# Reshaping an antibody against a saposin-like protein

The target is a saposin B-type domain-containing protein from the nematode Mesorhabditis belari. Its site spans helices and adjoining loops, mixing charged, polar and hydrophobic side chains.

Target sequence: MKLLVAAVATLAVVFAQTYRPVDPCQLCDYIINQALHHINRGFTEDQLQKELVSDCQSLQRAYGPDVVQNCIDGVNANIDTIYNDLKAGKHPQAVCYDLGQCSNPNDPTGTYPTHHPKFLRK

Starting antibody Fv: VH: EVQLVESGGGVVQPGGSLRLSCVASGFSSSNLDMNWVRQAPGKGLEWVAFVLSFLDEKYYAESVRGRFTISRDDSKNTVFLQMDSLRPEDTAIYYCAKEKYYYDGGTGGYVLGHWGQGTLVTVSS VL: QSALTQPASVSGSPGQSITISCTGTSSDIGGATIDSWYRQHPGEAPKAIIFDVSKRPSGISNRFSGSKFGNTASLTISGLQAEDEADYYCAALTSSQERLFGGGTKVTVL

Here is the predicted structure of the unmutated complex.
């Protein structure tokens, strides 16, 4: 009786996973700055999309699969805009403001309401 | 192509300090998701530390926590390992190893796909 | 003491297949999968040969294959060649963000 209870409790503890929350503005700032670096190295739009998906996936170990999937969905939905705006010289903070992820185009650390973030929603 | 070159190893007495550098050349300087992995003479691999470029998040093995500090300077494509309060058991070759997640449309995984040649740290009196 | 257990050595003759096992307990690997293998020739840095349980990085021969069953991962080297003589390490990433390596297996080609 006592051994069965202890075994169940031990198993439940082993499988518990807590992921860190993410600020949508910080995530967008990171991804758009990665995009700018890839563009400056001569990536095509298709190459950029693949690399940004990989950049999203690097976050899975700490932030979990839901954050990663929302990041990927945001990249895929906005790749044309991201590529063209950055090639035209638009600053990363302004890109993230226009994508609705940041509240101030000149302040990448600003707090942004999360109820309608296009980049992190499905 | 990514290349990783470690430097800063040497001989130091117990209680001393060393700072290792890992210079990356290749694609992006802002993505320095980097591990330090060490190997004591005649022994296996031991993970030491990791830095995630996103928000500069840092993780340490229990054996070095509080004594070692990983950091990065993206403008120089360099990751550092500051090693303080060194002990004889810290004697090892120290490698930097770049982490990347690969996804083929079905599944994905992390790989330490690029390694430097290592730098030797010897802690002895 | 490594949380991932490998045999200390495995040997085979040229042309044979050998298999290296790697086992961890569920508590030691934090629900993670043993998912990768690294080869190290003497005096050289490690090189990734398997990731995501069974995938090979570019440039790695299809003679190397990986699999898992439960908490045990396996690396199989078919058509054993002299250059396969090296140390081999399995690896996993824990839920506490620690990377674990097995103790290593020396492969000897007879």
């Amino acid at each position: 009786m006592k051994l069965l209870v202890a075994a169940v409790a031990t198993l439940a503890v082993v499988f518990a996973q807590t992921y860190r929350p993410v600020d949508p503005c910080q995530l967008c700032d990171y991804i758009i700055n990665q995009a700018l670096h890839h563009i400056n190295r001569g990536f095509t739009e298709d190459q950029l999309q693949k690399e940004l998906v990989s950049d999203c996936q690097s976050l899975q170990r700490a932030y979990g699969p839901d954050v990663v999937q929302n990041c990927i969905d945001g990249v895929n939905a906005n790749i044309d805009t991201i590529y063209n705006d950055l090639k035209a010289g638009k600053h990363p903070q302004a890109v993230c403001y226009d994508l609705g992820q940041c509240s101030n185009p000149n302040d990448p650390t600003g707090t942004y309401p999360t109820h309608h973030p296009k980049f992190l929603r499905k | 192509e990514v290349q990783l070159v470690e430097s800063g190893g040497g001989v130091v007495q117990p209680g001393g300090s060393l700072r290792l550098s890992c210079v990356a050349s290749g694609f992006s300087s802002s993505n320095l998701d980097m591990n330090w992995v060490r190997q004591a003479p005649g022994k296996g691999l031991e993970w030491v530390a990791f830095v995630l470029s996103f928000l500069d998040e840092k993780y340490y093995a229990e054996s070095v926590r509080g004594r070692f500090t990983i950091s990065r300077d993206d403008s120089k494509n360099t990751v550092f390992l500051q090693m303080d309060s060194l002990r004889p058991e810290d004697t090892a070759i120290y490698y930097c190893a770049k982490e990347k997640y690969y996804y083929d449309g079905g599944t994905g995984g992390y790989v330490l796909g690029h390694w430097g040649q290592g730098t030797l740290v010897t802690v002895s009196s | 003491q490594s949380a991932l257990t490998q045999p200390a050595s495995v040997s085979g003759s040229p042309g044979q297949s050998i298999t290296i096992s790697c086992t961890g307990t569920s508590s030691d690997i934090g629900g993670a999968t043993i998912d990768s293998w690294y080869r190290q020739h003497p005096g050289e840095a490690p090189k990734a040969i398997i990731f995501d349980v069974s995938k090979r990085p570019s440039g790695i021969s299809n003679r190397f294959s990986g699999s898992k069953f439960g908490n045990t991962a396996s690396l199989t080297i078919s058509g054993l060649q002299a250059e396969d003589e090296a140390d081999y390490y399995c690896a996993a990433l824990t839920s506490s963000q620690e990377r674990l390596f097995g103790g290593g297996t020396k492969v000897t080609v007879l």

Antibody residues are marked HC (heavy chain) or LC (light chain), unmarked residues are the target's, and each chain is numbered sequentially. All structures and outcomes here are computed predictions, untested by experiment. Each design modifies the incumbent, the best design so far.

## Design 1

Q: Would you expect swapping HC Ser28 to Thr, HC Asn31 to Leu and HC Gly106 to Tyr to loosen the antibody's hold?

A: Yes, the predicted hold loosens. HC Leu31 rests against Tyr30, Gln34 and Asp55 but cannot keep asparagine's hydrogen bond to Asp55. Covering a carboxylate with hydrocarbon may cost more than HC Thr28 gains against Phe43.

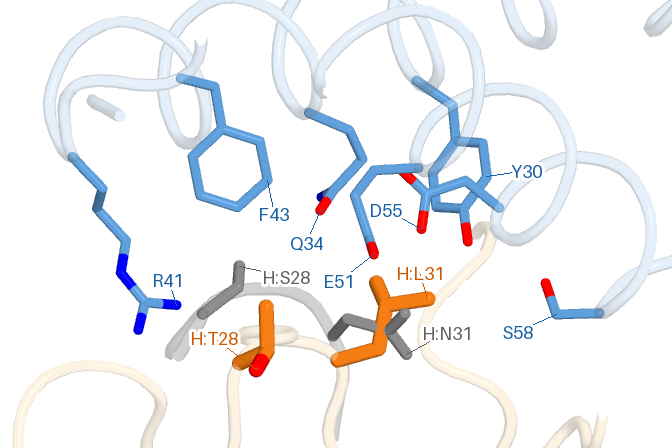
HC Asn31 to Leu and HC Ser28 to Thr, old side chains gray and new orange, with target residues including Phe43 and Asp55 in blue. In every panel, a dashed line is a polar contact in that particular model; some don't hold up in repeat predictions, and the text doesn't count them.

## Design 2

Q: With HC Phe50 to Trp, LC Ser95 to Glu and LC Gln97 to Trp, would you call the binder stronger or weaker?

A: Weaker, as modelled. Both tryptophans contact Arg61, but LC Gln97's side-chain-to-side-chain hydrogen bond with it disappears. CDR-H1 also loses contacts with His37, Arg41 and Asp55, suggesting that the added bulk shifts the antibody.

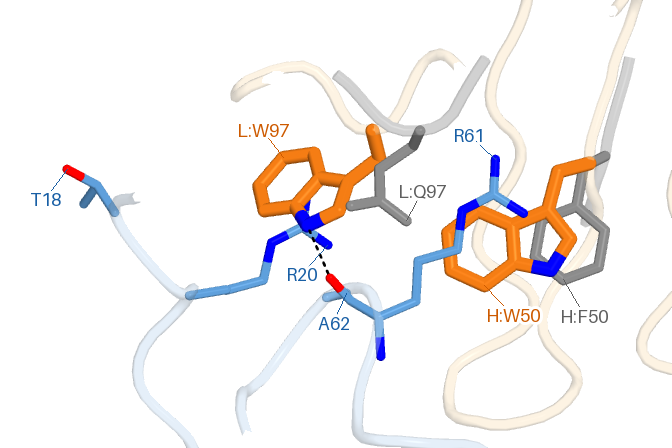
LC Gln97 to Trp and HC Phe50 to Trp, with Arg20, Arg61 and Ala62.

## Design 3

Q: Does swapping HC Ser30 to Gly, HC Glu57 to Gly and LC Ser95 to Arg weaken binding?

A: Yes, it is predicted to. Removing HC Glu57's side chain sacrifices a salt bridge with Arg20 and a hydrogen bond to Tyr63, plausibly the main cost. HC Gly30 also gives up packing against His37.

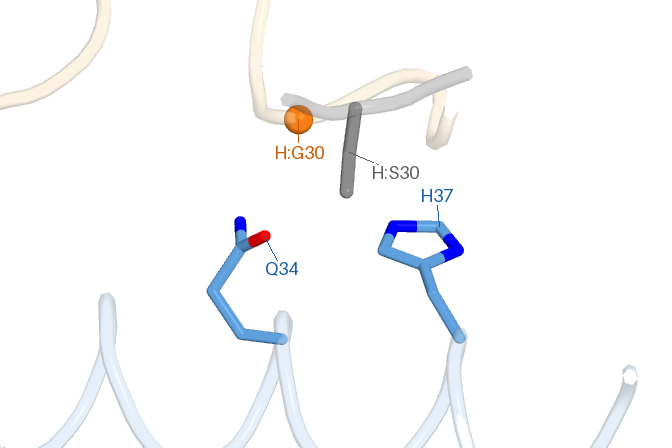
HC Ser30 to Gly, with Gln34 and His37.

## Design 4

Q: Do HC Ser53 to Thr, HC Asp56 to Asn and HC Gly106 to Tyr weaken or strengthen binding?

A: They strengthen predicted binding, and this becomes the incumbent. HC Thr53 meets Tyr30 as serine did; the other two lack lasting target contacts. The benefit may be indirect: although some hydrogen bonds disappear, HC Tyr101 gains Ser58 packing and HC Tyr103 hydrogen-bonds to Gln69.

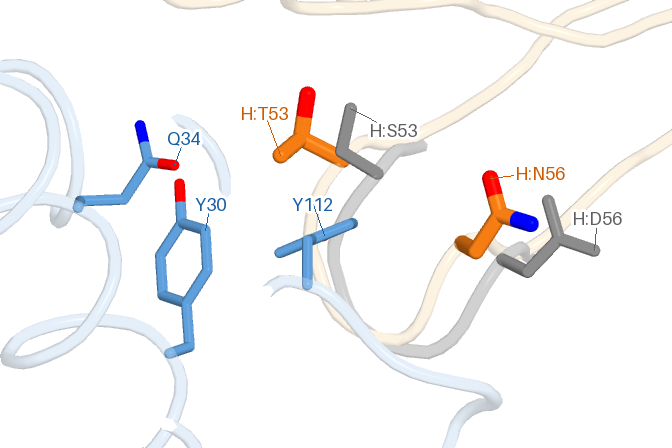
HC Ser53 to Thr and HC Asp56 to Asn, with Tyr30 and Gln34.

## Design 5

Q: Briefly, how do HC Phe54 to Arg, HC Glu57 to Trp and LC Arg99 to His change binding?

A: They severely erode predicted binding, leaving no reliable placement. HC Phe54 had occupied a largely hydrophobic patch including Val22, Leu27, Tyr30, Leu59 and Tyr63. A charge probably suits it poorly, and tryptophan cannot replace HC Glu57's salt bridge.

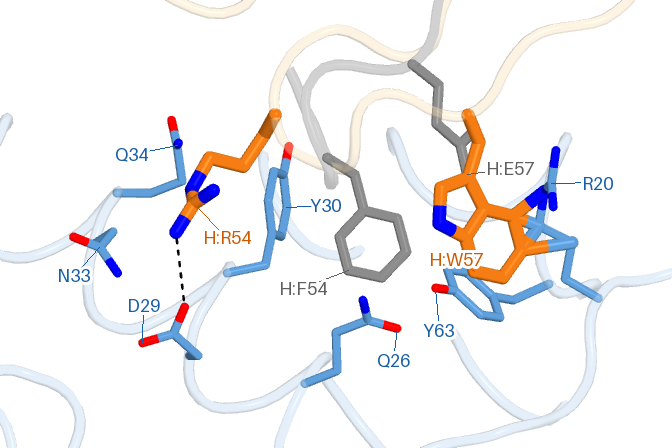
HC Phe54 to Arg and HC Glu57 to Trp, with Arg20, Tyr30 and Tyr63.

## Design 6

Q: My budget covers only improved binders. Does combining HC Thr53 to Pro, HC Gly108 to Asn and HC Tyr110 to Arg qualify?

A: It doesn't; computed binding plunges and the pose becomes uncertain. HC Tyr110 lay against Arg61, which another arginine could repel, while proline may distort CDR-H2 beside Tyr30.

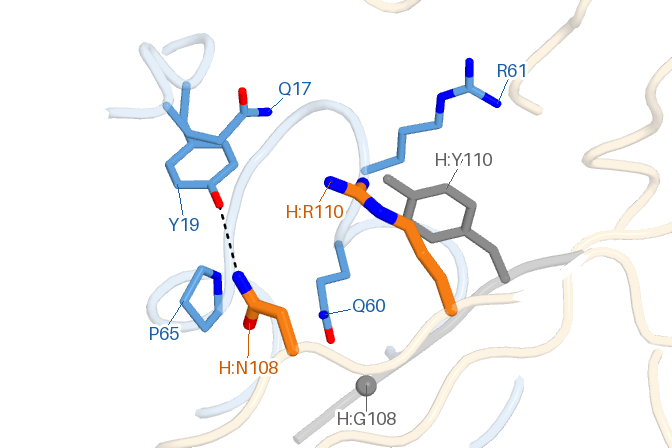
HC Gly108 to Asn and HC Tyr110 to Arg, with Gln60 and Arg61.

## Design 7

Q: Would you expect HC Ser28 to Thr, HC Ser29 to Gly and HC Val111 to Trp to loosen the hold?

A: No, the modelled hold tightens, making this the incumbent. Previously without stable contacts, HC positions 28 and 29 now graze the Arg41 region, while HC Trp111 makes no lasting contact. The contacts do not explain the gain; loop shape might.

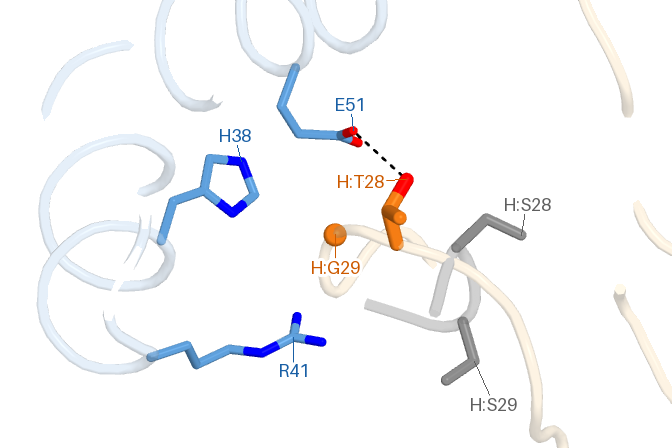
HC Ser29 to Gly and HC Ser28 to Thr, with His38, Arg41 and Glu51, the old binder overlaid on the new pose.

## Design 8

Q: With HC Ser30 to Gly, HC Tyr59 to Lys and HC Gly109 to Asn, is the binder stronger or weaker?

A: Much weaker, by prediction. Arg20 loses both its hydrogen bond with HC Tyr59 and its salt bridge with HC Glu57, perhaps because lysine brings positive charge nearby. Packing against His37 also fades.

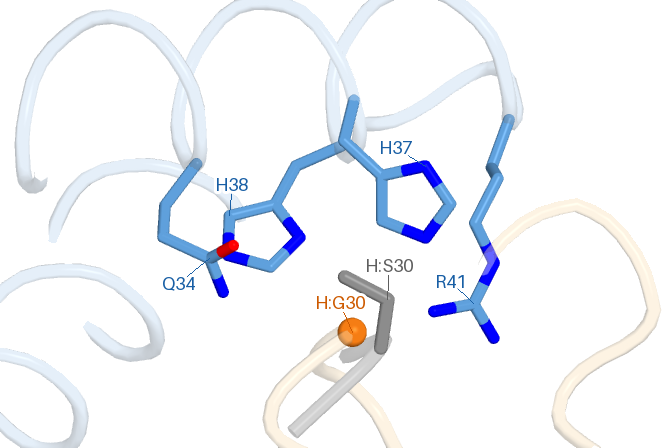
HC Ser30 to Gly, with Gln34, His37 and Arg41.

## Design 9

Q: Does swapping HC Phe50 to Tyr, HC Glu99 to Lys and LC Gln97 to Asp weaken binding?

A: Yes, predicted binding falls drastically, with no trustworthy pose. All three original residues contacted Arg61. Reversing HC Glu99's charge likely turns a salt bridge into repulsion, though the swaps cannot be judged separately.

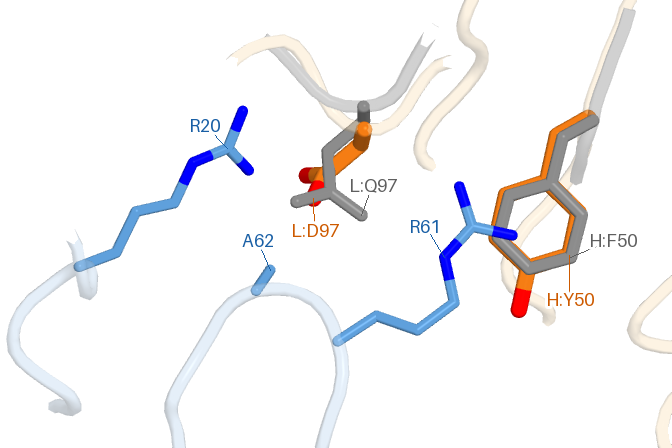
LC Gln97 to Asp and HC Phe50 to Tyr, overlaid on the earlier pose, with Arg61 and Ala62.

## Design 10

Q: Do HC Thr53 to Ser, HC Gly105 to Asp and LC Gln97 to Asn weaken or strengthen binding?

A: They greatly weaken computed binding. HC Ser53 still meets Tyr30, and HC Asp105 finds no partner. The shorter LC Asn97 retains some Arg61 contacts but loses the hydrogen bond to its backbone and packing against Ala62, so reach may matter.

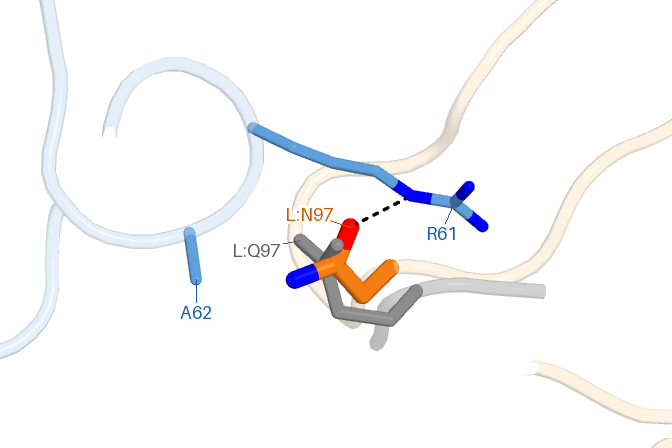
LC Gln97 to Asn, with Arg61 and Ala62.

## Design 11

Q: How do HC Leu52 to Phe, HC Tyr59 to Phe and HC Gly108 to Glu change binding?

A: They erode modelled binding. HC Phe52 gains packing against Ser58, Leu59 and Tyr63, and HC Glu108 against Pro65. However, HC Phe59 lacks the hydroxyl to hydrogen-bond with Arg20, and HC Glu57 and LC Gln97 lose some packing, apparently outweighing those gains.

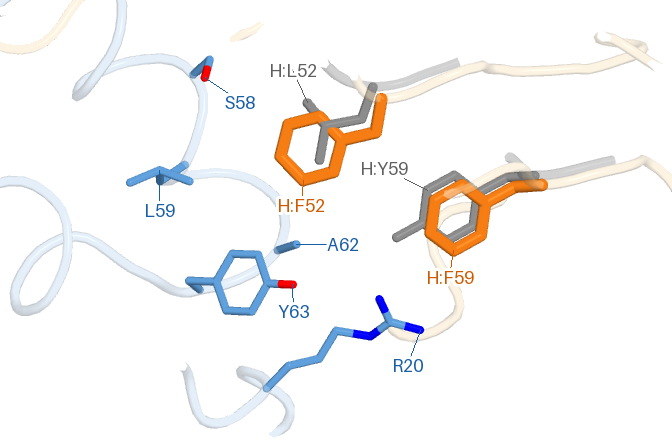
HC Leu52 to Phe and HC Tyr59 to Phe, with Arg20, Leu59 and Tyr63.

## Design 12

Q: I can fund only improved binders. Does combining HC Gly29 to Ser, HC Ser30 to Thr and HC Tyr101 to Thr qualify?

A: It doesn't; expected binding goes down. HC Thr30 adds contact with Arg41, but HC Thr101 reaches only Gln57, where tyrosine also covered Ser58 and Arg61. That lost coverage may contribute, as may losing HC Tyr102's backbone hydrogen bond to Gln60.

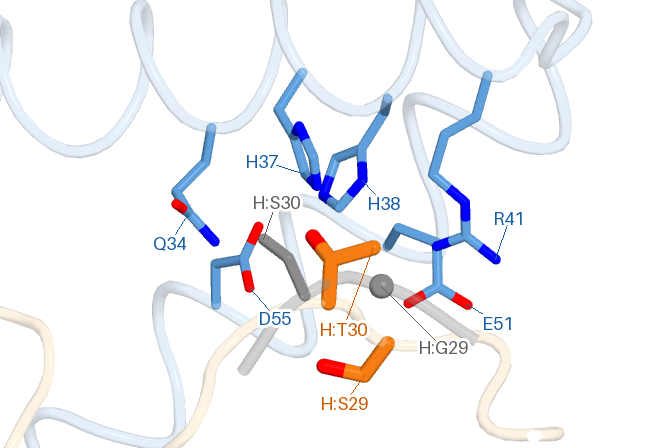
HC Ser30 to Thr and HC Gly29 to Ser, with His37 and Arg41.

## Design 13

Q: Would you expect HC Phe27 to Tyr, HC Phe50 to Tyr and HC Gly109 to Ser to loosen the hold?

A: Yes, the predicted hold loosens sharply. HC Tyr50 still meets Arg61, but Gln60 loses its hydrogen bonds with the HC backbone at positions 102 and 109. Glycine may permit a CDR-H3 shape that serine disfavors, although asparagine kept the position's bond in Design 8.

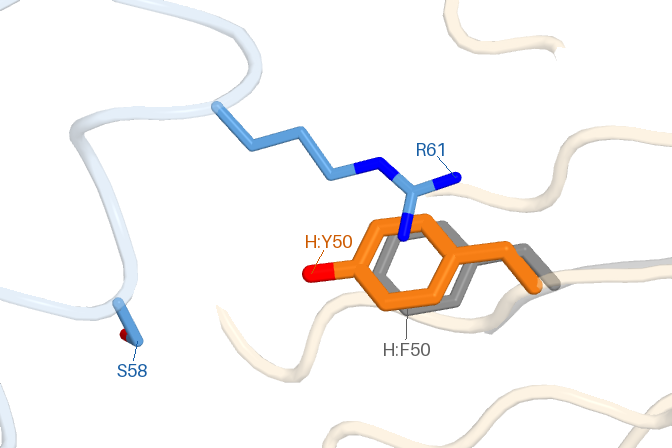
HC Phe50 to Tyr, with Ser58 and Arg61.

## Design 14

Q: With HC Leu52 to Ile, HC Tyr59 to Leu and HC Tyr103 to Gly, is the binder stronger or weaker?

A: Far weaker, as computed. HC Tyr103 had nestled against Gln57, Val68 and Ile72 while hydrogen-bonding to Gln69; glycine offers just a backbone bond to Gln57. HC Leu59 trades the Arg20 hydrogen bond for Arg61 packing. Both tyrosine losses probably hurt.

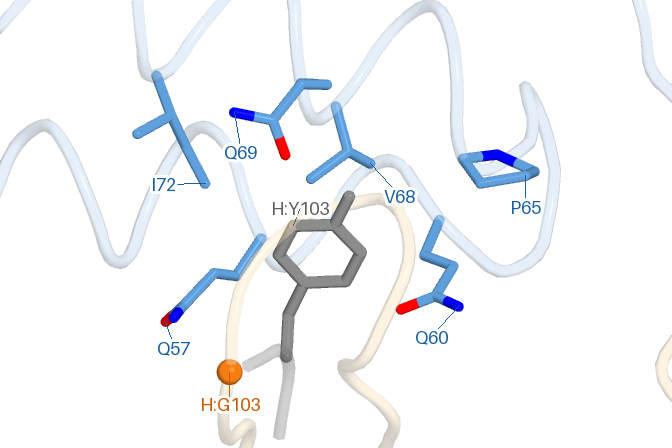
HC Tyr103 to Gly, with Gln57, Val68, Gln69 and Ile72.

## Design 15

Q: Does swapping HC Tyr101 to His, HC Tyr103 to Leu and HC Gly105 to Asn weaken binding?

A: Yes, in the prediction. HC His101 adds hydrogen bonds to Ser54 and Gln57, but HC Leu103 misses Val68, Gln69 and Ile72, and CDR-H3's backbone bonds to Gln60 vanish. The new contacts seem insufficient compensation.

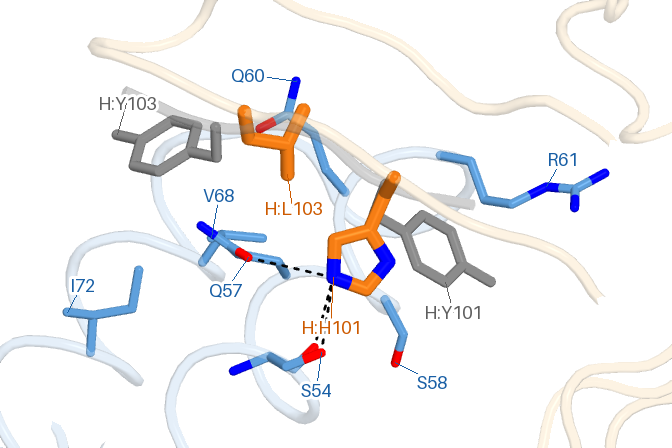
HC Tyr101 to His and HC Tyr103 to Leu, with Ser54, Gln57 and Val68.

## Design 16

Q: Do HC Phe27 to His, HC Tyr59 to Arg and HC Tyr102 to Met weaken or strengthen binding?

A: They weaken predicted binding severely, and no dependable pose emerges. HC Phe27 only brushed Arg41, and HC Tyr102 bonded through its backbone, though either ring could support its loop. Repulsion between HC Arg59 and Arg20 is another plausible cause.

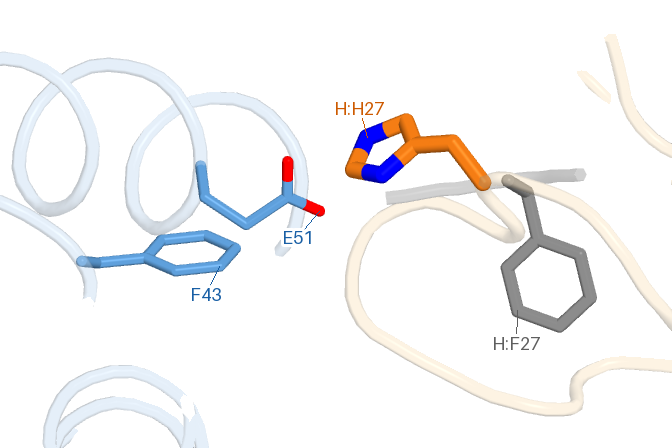
HC Phe27 to His, overlaid on the earlier pose, with Phe43 and Glu51.

## What the target wants

Design 7 is best overall, with far better predicted binding than the start. It carries HC Thr53, HC Asn56 and HC Tyr106 from Design 4, plus HC Thr28, HC Gly29 and HC Trp111.

Final sequence: VH: EVQLVESGGGVVQPGGSLRLSCVASGFTGSNLDMNWVRQAPGKGLEWVAFVLTFLNEKYYAESVRGRFTISRDDSKNTVFLQMDSLRPEDTAIYYCAKEKYYYDGYTGGYWLGHWGQGTLVTVSS VL: QSALTQPASVSGSPGQSITISCTGTSSDIGGATIDSWYRQHPGEAPKAIIFDVSKRPSGISNRFSGSKFGNTASLTISGLQAEDEADYYCAALTSSQERLFGGGTKVTVL

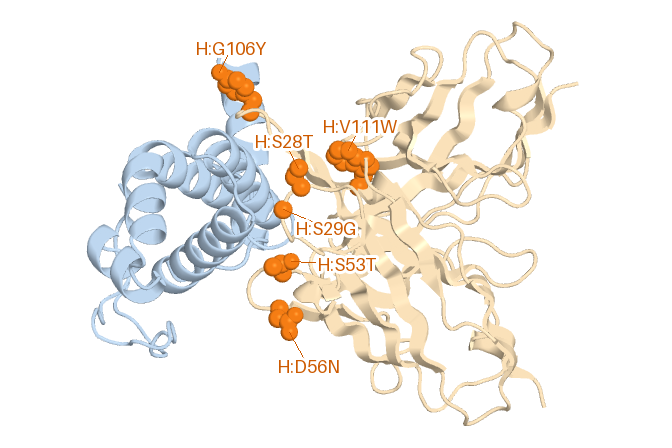
The final complex, target pale blue and antibody pale orange, with side chains changed from the start as orange spheres.

Because swaps came in groups, individual preferences are inferences. The predictions favor surrounding Arg61 with an acid (HC Glu99), aromatic rings (HC Phe50, HC Tyr101, HC Tyr110) and a long amide (LC Gln97). They favor HC Glu57's carboxylate and HC Tyr59's hydroxyl at Arg20, HC Phe54's ring in the hydrophobic patch, HC Tyr103 spanning Val68, Gln69 and Ile72, and a CDR-H3 backbone that reaches Gln60.

They disfavor adding positive charge near either arginine, shrinking the contacting tyrosines, and trading established hydrogen bonds for bulk. The predicted gains come from changes around the edges that leave these central side chains in place.